# Mutating an antibody Fv against a bacterial metal-binding protein

Our target was a metal-binding protein from Alphaproteobacteria, possibly one domain of it: MADASAPVELLVCTTCRAGQPTDAEGPRPGTQLFDALGASDLPDNVTIKGVECFSNCDFGCSITVRGGDERWTYVYGNFTGADDAELVADGITKYAATADGLVPWRERSTHFRKNCIARIPPLEIPE

Our starting binder was this antibody Fv: VH: EVQLQQSGAELVRPGALVKLSCKASGFTFSRYFIHWVKQRPEQGLELIGWILPAVGITIYDPKFQDKASITADTSSNTAYLQLSSLTSEDTAVYYCARYRFGTFSYWGQGTTLTVSS VL: DIKMTQSPSSMSASLGESVTITCKASRDINDDLSWYQQKPWKSPKTLIYYASSLQDGVPSRFSGSGSGQDYSLTISSLESDDTATYYCLQNYKSPRTFGSGTKLELK

Predicted structure:
Amino acid sequence: MADASAPVELLVCTTCRAGQPTDAEGPRPGTQLFDALGASDLPDNVTIKGVECFSNCDFGCSITVRGGDERWTYVYGNFTGADDAELVADGITKYAATADGLVPWRERSTHFRKNCIARIPPLEIPE
Amino acid sequence: EVQLQQSGAELVRPGALVKLSCKASGFTFSRYFIHWVKQRPEQGLELIGWILPAVGITIYDPKFQDKASITADTSSNTAYLQLSSLTSEDTAVYYCARYRFGTFSYWGQGTTLTVSS
Amino acid sequence: DIKMTQSPSSMSASLGESVTITCKASRDINDDLSWYQQKPWKSPKTLIYYASSLQDGVPSRFSGSGSGQDYSLTISSLESDDTATYYCLQNYKSPRTFGSGTKLELK
């Protein structure tokens, strides 16, 4: 806890269809990912929140990870549902252990390396 | 220490149903994804599916969707693999395993299932 | 499903030699590949994950390389303990799929 005291938020798009037809039955892939992550082993300072994604049917499921005024915020995409819960839990565990949100490249899963949609600087950027 | 202890060998007749077990210790069982893997000598390793015990969410490889049922009992830290309508093609060693950080780092010792008349 | 074509299916080599085992994926798997060693009547053991990262406790004579669709496991300076079957696994897309295995025997 010495270098990662600030809370981390994991935002999961719960409305994502991950390319399924609009008439598919059962829980959406985004909701399945959210539920699996909420039940998985995550660090104590991580909170998972469901959010609605606007117009993201063609891009797979997305997540946002952020935390504290000093951490970079990352948006990742192209998740397919609960099958990706393990790799997301792994990535968030690494992120939450950092003070600045910068996980060393070689410690990132290949999905996180290849599917970063956006990288947003910390809230407290010097002018 | 992480351990996955599987039930003993099974000899069953075609058409029967069998339930294999995998008892976990050394970690918070309910919050980890527990996988089942089938191994036949000439066909190698095949993933059957997995369960997240805390909520009972399961995912199956499509070829096992009608063959296998994965369940868990969090009070006994035990995952189960049930196989139905057994045929000789179900003769195999079955493993439970835990996946994290890009790999299956922990495996049970395997359970040999023999389907024979 | 992503097909993993592993070759050779078997091989023989001498102590101290270097061998290479290959896996070809039917599509780009973005380095999401692991290698396992399995000895007779034992469960598999991880050697390599994320294509090239060495699992803790595995000797450095094991190495992984490759990208895209083409991946290799190299075992340098073979030891008698290396007699085993080796498998690759893609973890890029569900369902996760294994290669068919490479049986390594020492002469």

The heavy chain lay across target residues Asp35 to Asp41 and an acidic helical stretch bearing Glu86 and Asp90, while the light chain also reached the region around Thr110. Binder residues carry H: or L: and are numbered sequentially along each chain; target residues have no prefix.

Every structure and outcome here was predicted computationally, and none was tested experimentally. Each design was made from, and compared with, the best so far: the incumbent.

## Design 1

We began with H:Phe33 to His and H:Tyr99 to Leu. Both original rings rested against Glu86, the phenylalanine also against Ser40 and Ala85. Predicted affinity, relative to the start, fell sharply. No reliable pose emerged. Lost aromatic packing was a plausible cause, though neither mutation could be blamed individually.

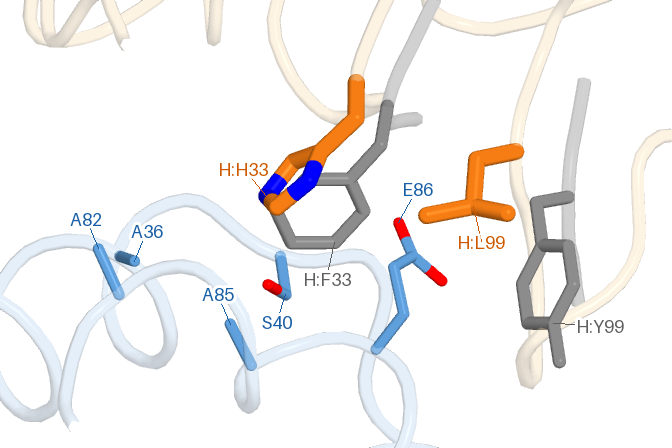
H:Phe33 to His and H:Tyr99 to Leu near Ser40, Ala85 and Glu86, with old side chains gray, new ones orange and target residues blue. Throughout, dashed lines are the polar contacts of just the one model drawn; the text counts only contacts that most of the models share.

## Design 2

H:Ile57 to Asn changed a CDR-H2 residue that lay against Asp35 and Ala36. The computed verdict was greatly reduced binding. The binder could not be placed with confidence; a polar amide probably suited the methyl group of Ala36 poorly.

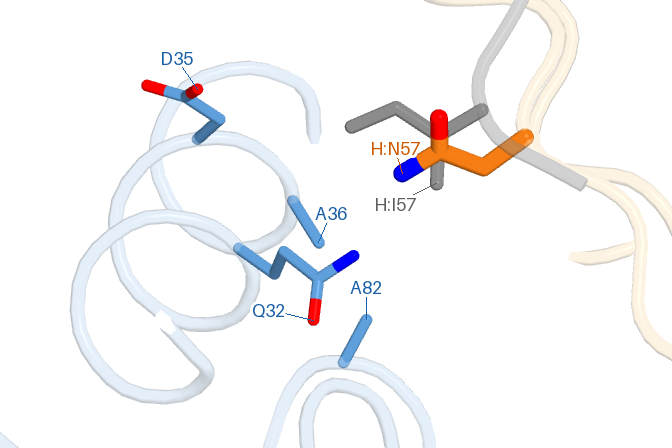
H:Ile57 to Asn beside Gln32, Asp35 and Ala36.

## Design 3

Next came L:Asn30 to Gly in CDR-L1, where the asparagine touched Lys114 and its backbone hydrogen-bonded to Thr110. This greatly strengthened predicted binding, and the design became the incumbent. Glycine only grazed Thr110, but L:Asp28 gained a salt bridge to Lys114, and L:Asp31 and L:Asp32 added hydrogen bonds to Thr110. Glycine's flexibility may have let these neighbours settle into place.

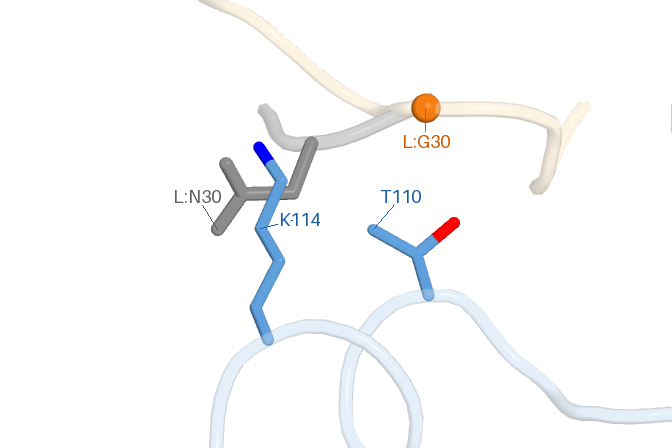
L:Asn30 to Gly beside Thr110 and Lys114.

## Design 4

H:Gly102 to Asp altered a CDR-H3 residue that scarcely reached Asp90. Modelled affinity rose above the incumbent's, and the mutation was kept. The aspartate made little contact either, while H:Arg100 gained a salt bridge to Asp41 and lost packing against Asp90. The benefit may have been indirect, but the contacts left its cause uncertain.

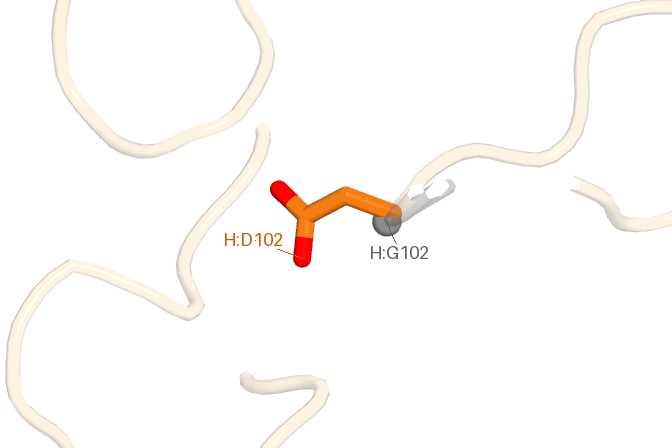
H:Gly102 to Asp, with no target residue near enough to draw.

## Design 5

We then had L:Gly30 to Arg with L:Asp32 to Arg. The glycine brushed Thr110; the aspartate touched Ser109 and hydrogen-bonded twice to Thr110. The predicted verdict was much weaker binding. The pose shifted: L:Arg30 met Phe59, L:Arg32 paired with Asp84, and H:Arg31 lost hydrogen bonds to Ser40 and Asp41. Together, two large cations probably suited the neighbourhood of Arg113 and Lys114 badly.

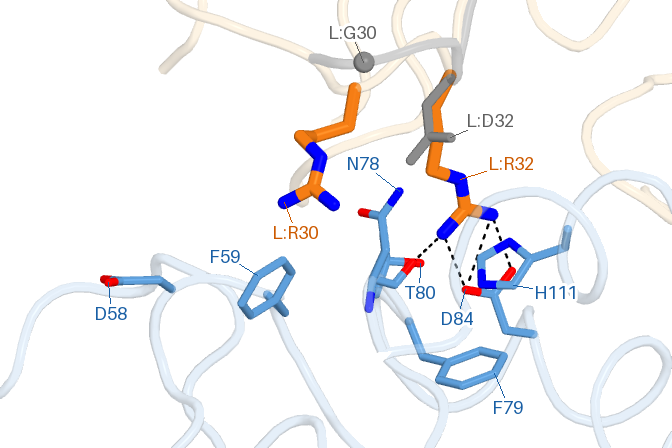
L:Gly30 to Arg and L:Asp32 to Arg near Phe59, Asn78, Asp84 and His111, with the old binder laid onto the new pose.

## Design 6

H:His35 to Asn replaced a CDR-H1 hydrogen-bond partner of Glu86. Its effect on modelled binding was to weaken it severely. Asparagine hardly contacted Glu86, and was presumably too short to keep the bond.

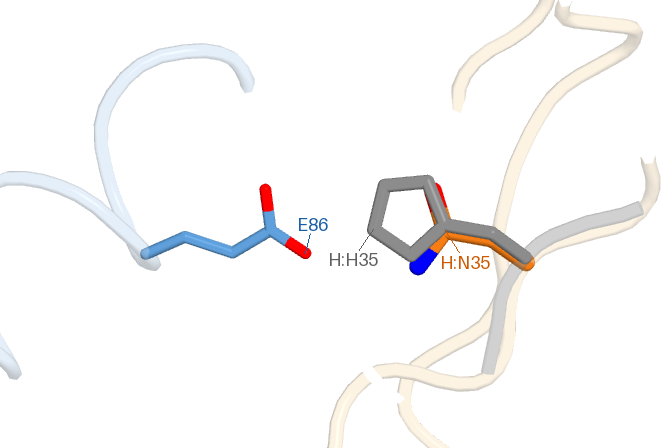
H:His35 to Asn beside Glu86.

## Design 7

H:Leu52 to Lys changed the CDR-H2 side chain covering Ala36 and Ala39. Expected affinity dropped far below the incumbent's. There was no trustworthy pose to inspect, but two alanines would offer little to compensate a buried charge.

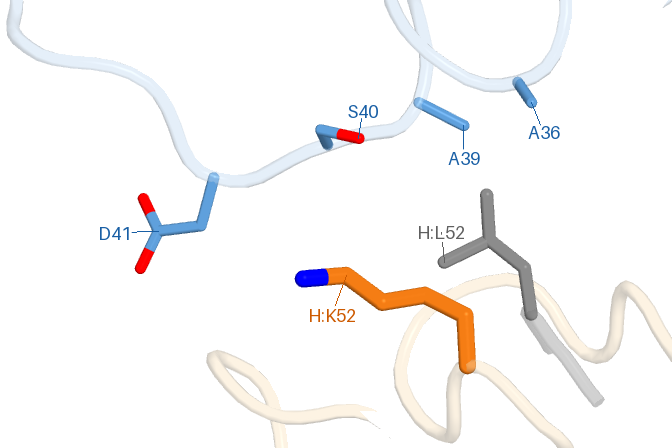
H:Leu52 to Lys near Ala36, Ala39 and Ser40.

## Design 8

L:Asp31 to Asn neutralized a CDR-L1 residue that formed a salt bridge with Arg113. The computed verdict was essentially unchanged binding, so the incumbent stayed. The new residue still leaned on Arg113 and made hydrogen bonds to Arg106 and Thr110, which perhaps offset the lost charge pair.

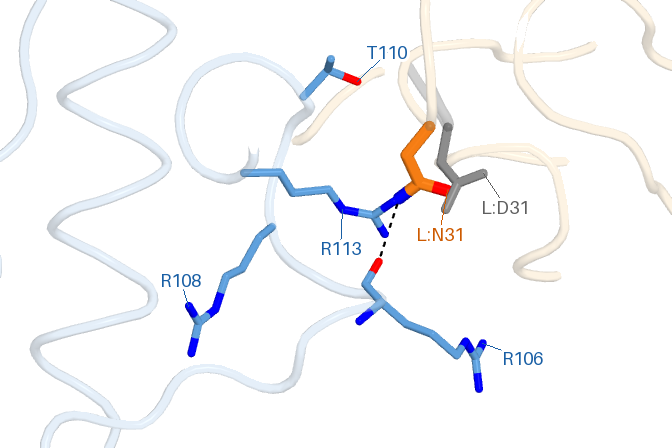
L:Asp31 to Asn among Arg106, Thr110 and Arg113.

## Design 9

H:Ile57 to Met came with H:Phe101 to Tyr. The isoleucine touched Ala36; the phenylalanine lay against Asp90, Thr93 and Lys94. The pair strengthened predicted binding, and both were carried forward.

Methionine reached Gln32 as well as Ala36, whereas tyrosine kept only a backbone hydrogen bond to Asp90. New hydrogen bonds joined H:Trp50 to Asp83 and the H:Asp102 backbone to Asp90. A longer nonpolar side chain may have suited the surface around Ala36, but neither mutation was tried alone.

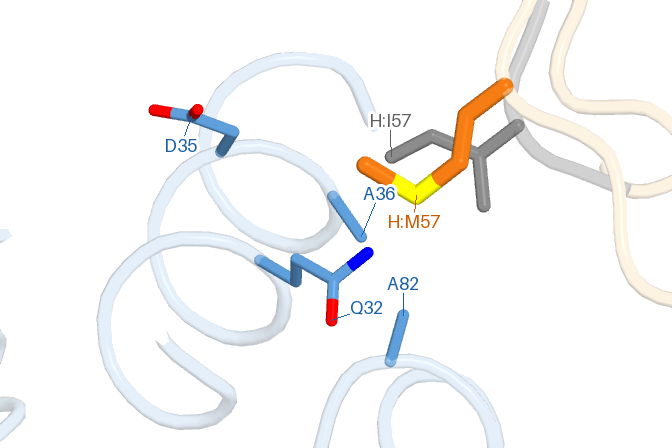
H:Ile57 to Met beside Gln32, Asp35 and Ala36.

## Design 10

H:Ser30 to Ala removed a hydroxyl from a CDR-H1 residue that just skimmed Ala39. Predicted affinity held about level, and the incumbent remained. Alanine was equally peripheral, suggesting that the hydroxyl had contributed little.

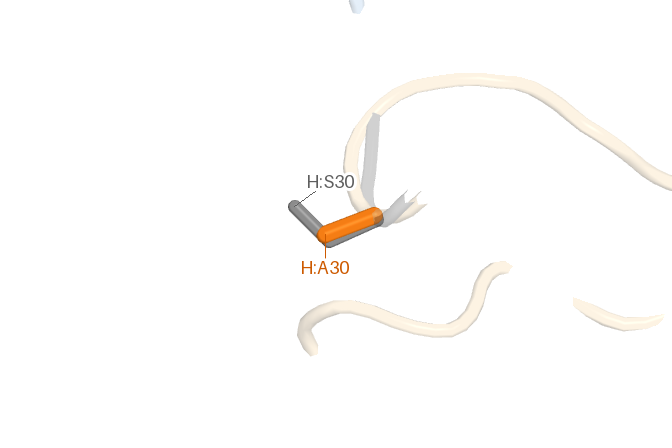
H:Ser30 to Ala, with no target residue close enough to show.

## Design 11

L:Tyr92 to His exchanged a CDR-L3 ring that rested on Thr110. The modelled verdict was reduced binding. Histidine still touched Thr110, while H:Arg100 lost its salt bridge to Asp41. The smaller, more polar ring may have packed less well, though the contacts gave no clear explanation.

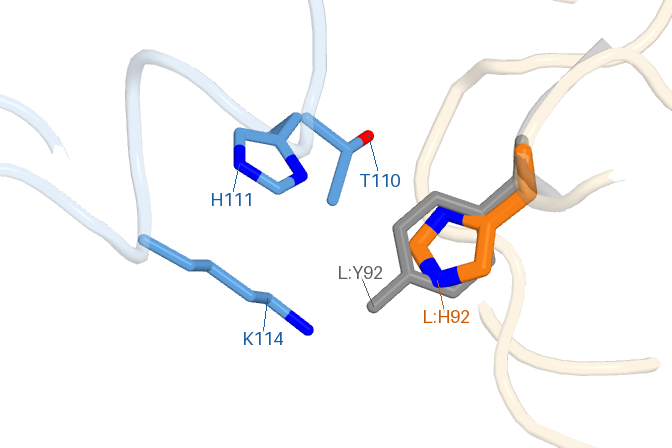
L:Tyr92 to His near Thr110, His111 and Lys114.

## Design 12

In CDR-L2, L:Tyr50 to Trp replaced a residue that hydrogen-bonded to Lys94 and contacted Glu107 and Ser109. This weakened computed binding greatly. Tryptophan kept only Ser109, and H:Arg31 lost its hold on Gly38 and Ala39. The bulkier ring, lacking a hydroxyl, probably disturbed how the whole Fv sat.

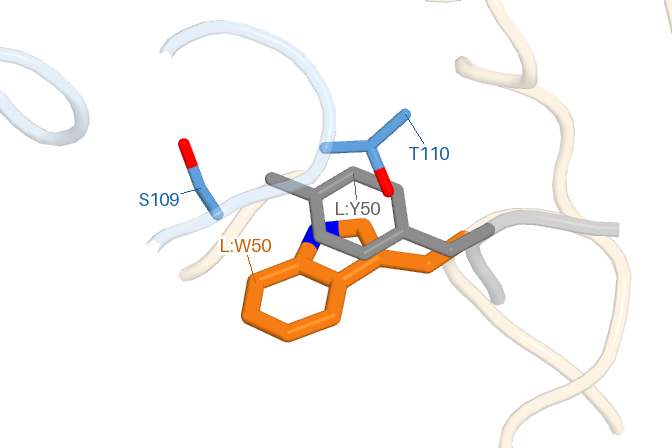
L:Tyr50 to Trp near Ser109 and Thr110, with the old binder laid onto the new pose.

## Design 13

H:Arg100 to Leu was paired with L:Arg96 to Tyr. The first arginine formed salt bridges with Asp41 and Asp90, the second with Glu86. Predicted affinity fell steeply from the incumbent's. No dependable pose remained, likely because three target acids lost their positive partners, although the two mutations' shares could not be separated.

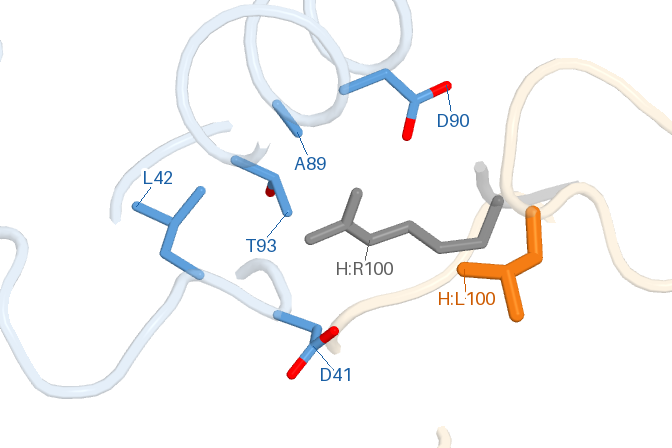
H:Arg100 to Leu near Asp41, Asp90 and Thr93, with the variant laid onto the earlier design's pose.

## Design 14

H:Tyr32 to Asn changed a CDR-H1 residue that touched and hydrogen-bonded to Asp41. The predicted verdict was about the same binding, and the incumbent stood. Asparagine scarcely reached Asp41, and H:Arg100 lost its salt bridge there, suggesting that this acid's side chain was a dispensable contact. A new hydrogen bond from L:Tyr50 to the Ser109 backbone may have compensated.

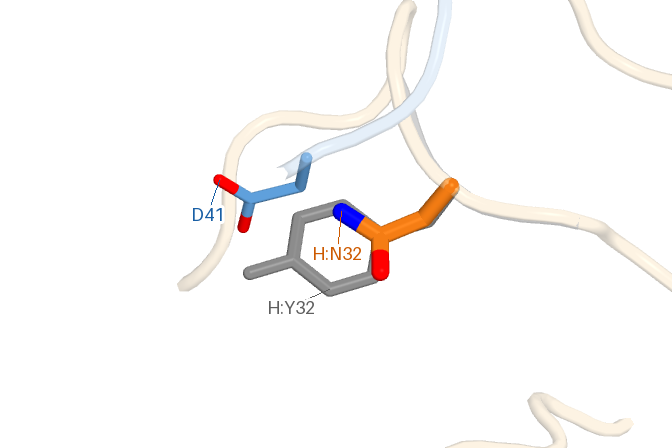
H:Tyr32 to Asn beside Asp41.

## Design 15

H:Tyr99 to Gly removed the CDR-H3 ring lying against Glu86. The effect on expected binding was a large loss. Glycine made almost no contact with Glu86, and neighbouring H:Arg100 let go of Asp41 and Ala89. New contacts elsewhere apparently could not replace a ring that may also have braced the loop.

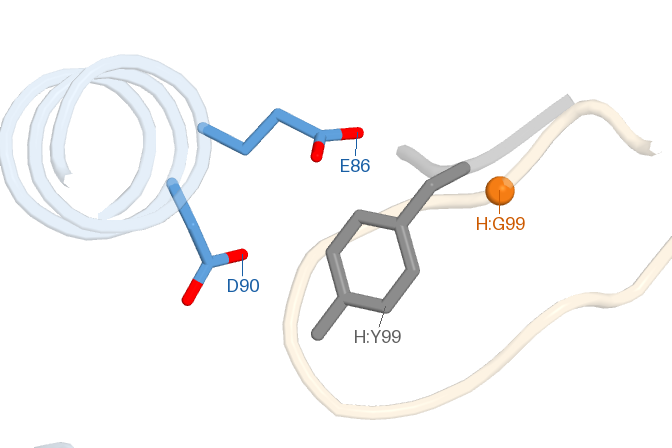
H:Tyr99 to Gly near Glu86 and Asp90.

## Design 16

H:Arg31 to Ile altered a CDR-H1 residue that lay along Ala39 to Asp41 and hydrogen-bonded to the backbones of Gly38, Ser40 and Asp41. Computed affinity ended far below the incumbent's. The pose was uncertain, plausibly because isoleucine's side chain could donate no hydrogen bonds to that backbone.

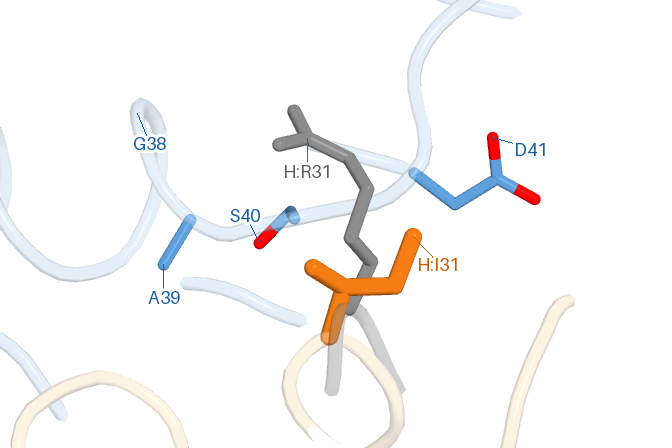
H:Arg31 to Ile beside Gly38, Ala39, Ser40 and Asp41.

## Design 17

H:Tyr99 to Ile came with L:Ser53 to Asp. The tyrosine rested on Glu86, while the CDR-L2 serine had no consistent target contact. The modelled verdict was greatly reduced binding. No convincing pose formed. Losing the ring was the likelier cause, given design 15, but the added charge could not be excluded.

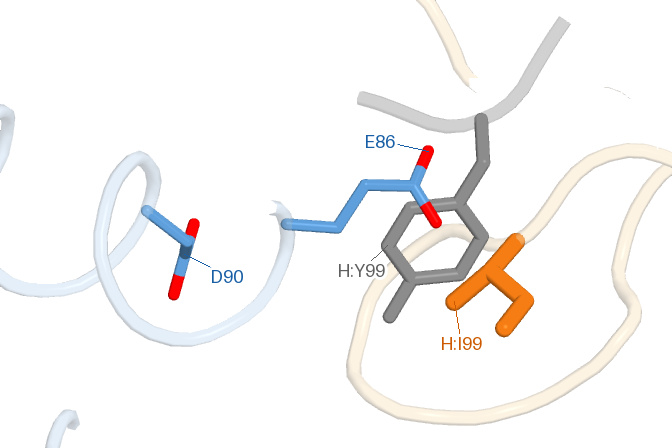
H:Tyr99 to Ile near Glu86 and Asp90.

## The overall best and what the predictions favored

Design 9 finished as the best, with far stronger predicted binding than the start. It carried L:Asn30 to Gly, H:Gly102 to Asp, H:Ile57 to Met and H:Phe101 to Tyr. In this complex H:Asp102 formed a salt bridge with Lys94, despite lying near the like charge of Asp90.

Its sequence was: VH: EVQLQQSGAELVRPGALVKLSCKASGFTFSRYFIHWVKQRPEQGLELIGWILPAVGMTIYDPKFQDKASITADTSSNTAYLQLSSLTSEDTAVYYCARYRYDTFSYWGQGTTLTVSS VL: DIKMTQSPSSMSASLGESVTITCKASRDIGDDLSWYQQKPWKSPKTLIYYASSLQDGVPSRFSGSGSGQDYSLTISSLESDDTATYYCLQNYKSPRTFGSGTKLELK

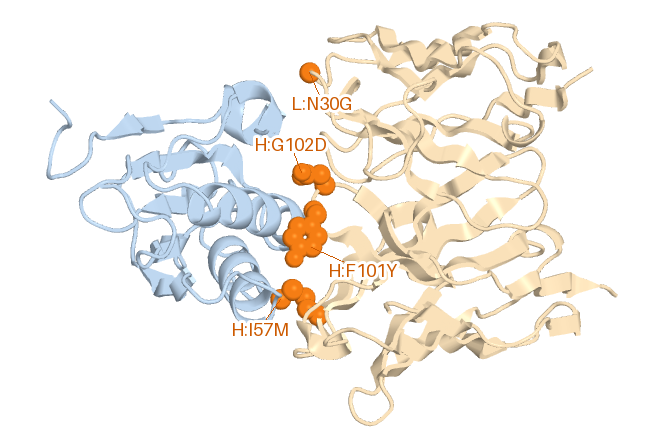
The whole final complex, with the target pale blue, the binder pale orange and side chains that differ from the start as orange spheres.

So what did this target want? At the acidic helix, the predictions favored positive charges and hydrogen-bond donors with enough reach: H:His35 and, tested only together, H:Arg100 and L:Arg96, with the ring of H:Tyr99 alongside. Around Ala36 and Ala39 they favored nonpolar side chains at H:52 and H:57, with H:Arg31 bonding to the adjacent backbone. Around Thr110 they favored glycine at L:30 within an acidic loop, and tyrosines at L:50 and L:92.

H:30, H:32 and L:31 each tolerated the one substitution tried. The changes to avoid, on these predictions, were polar or charged groups against the alanines, a pair of added arginines in CDR-L1, tryptophan at L:50, and smaller side chains around Glu86.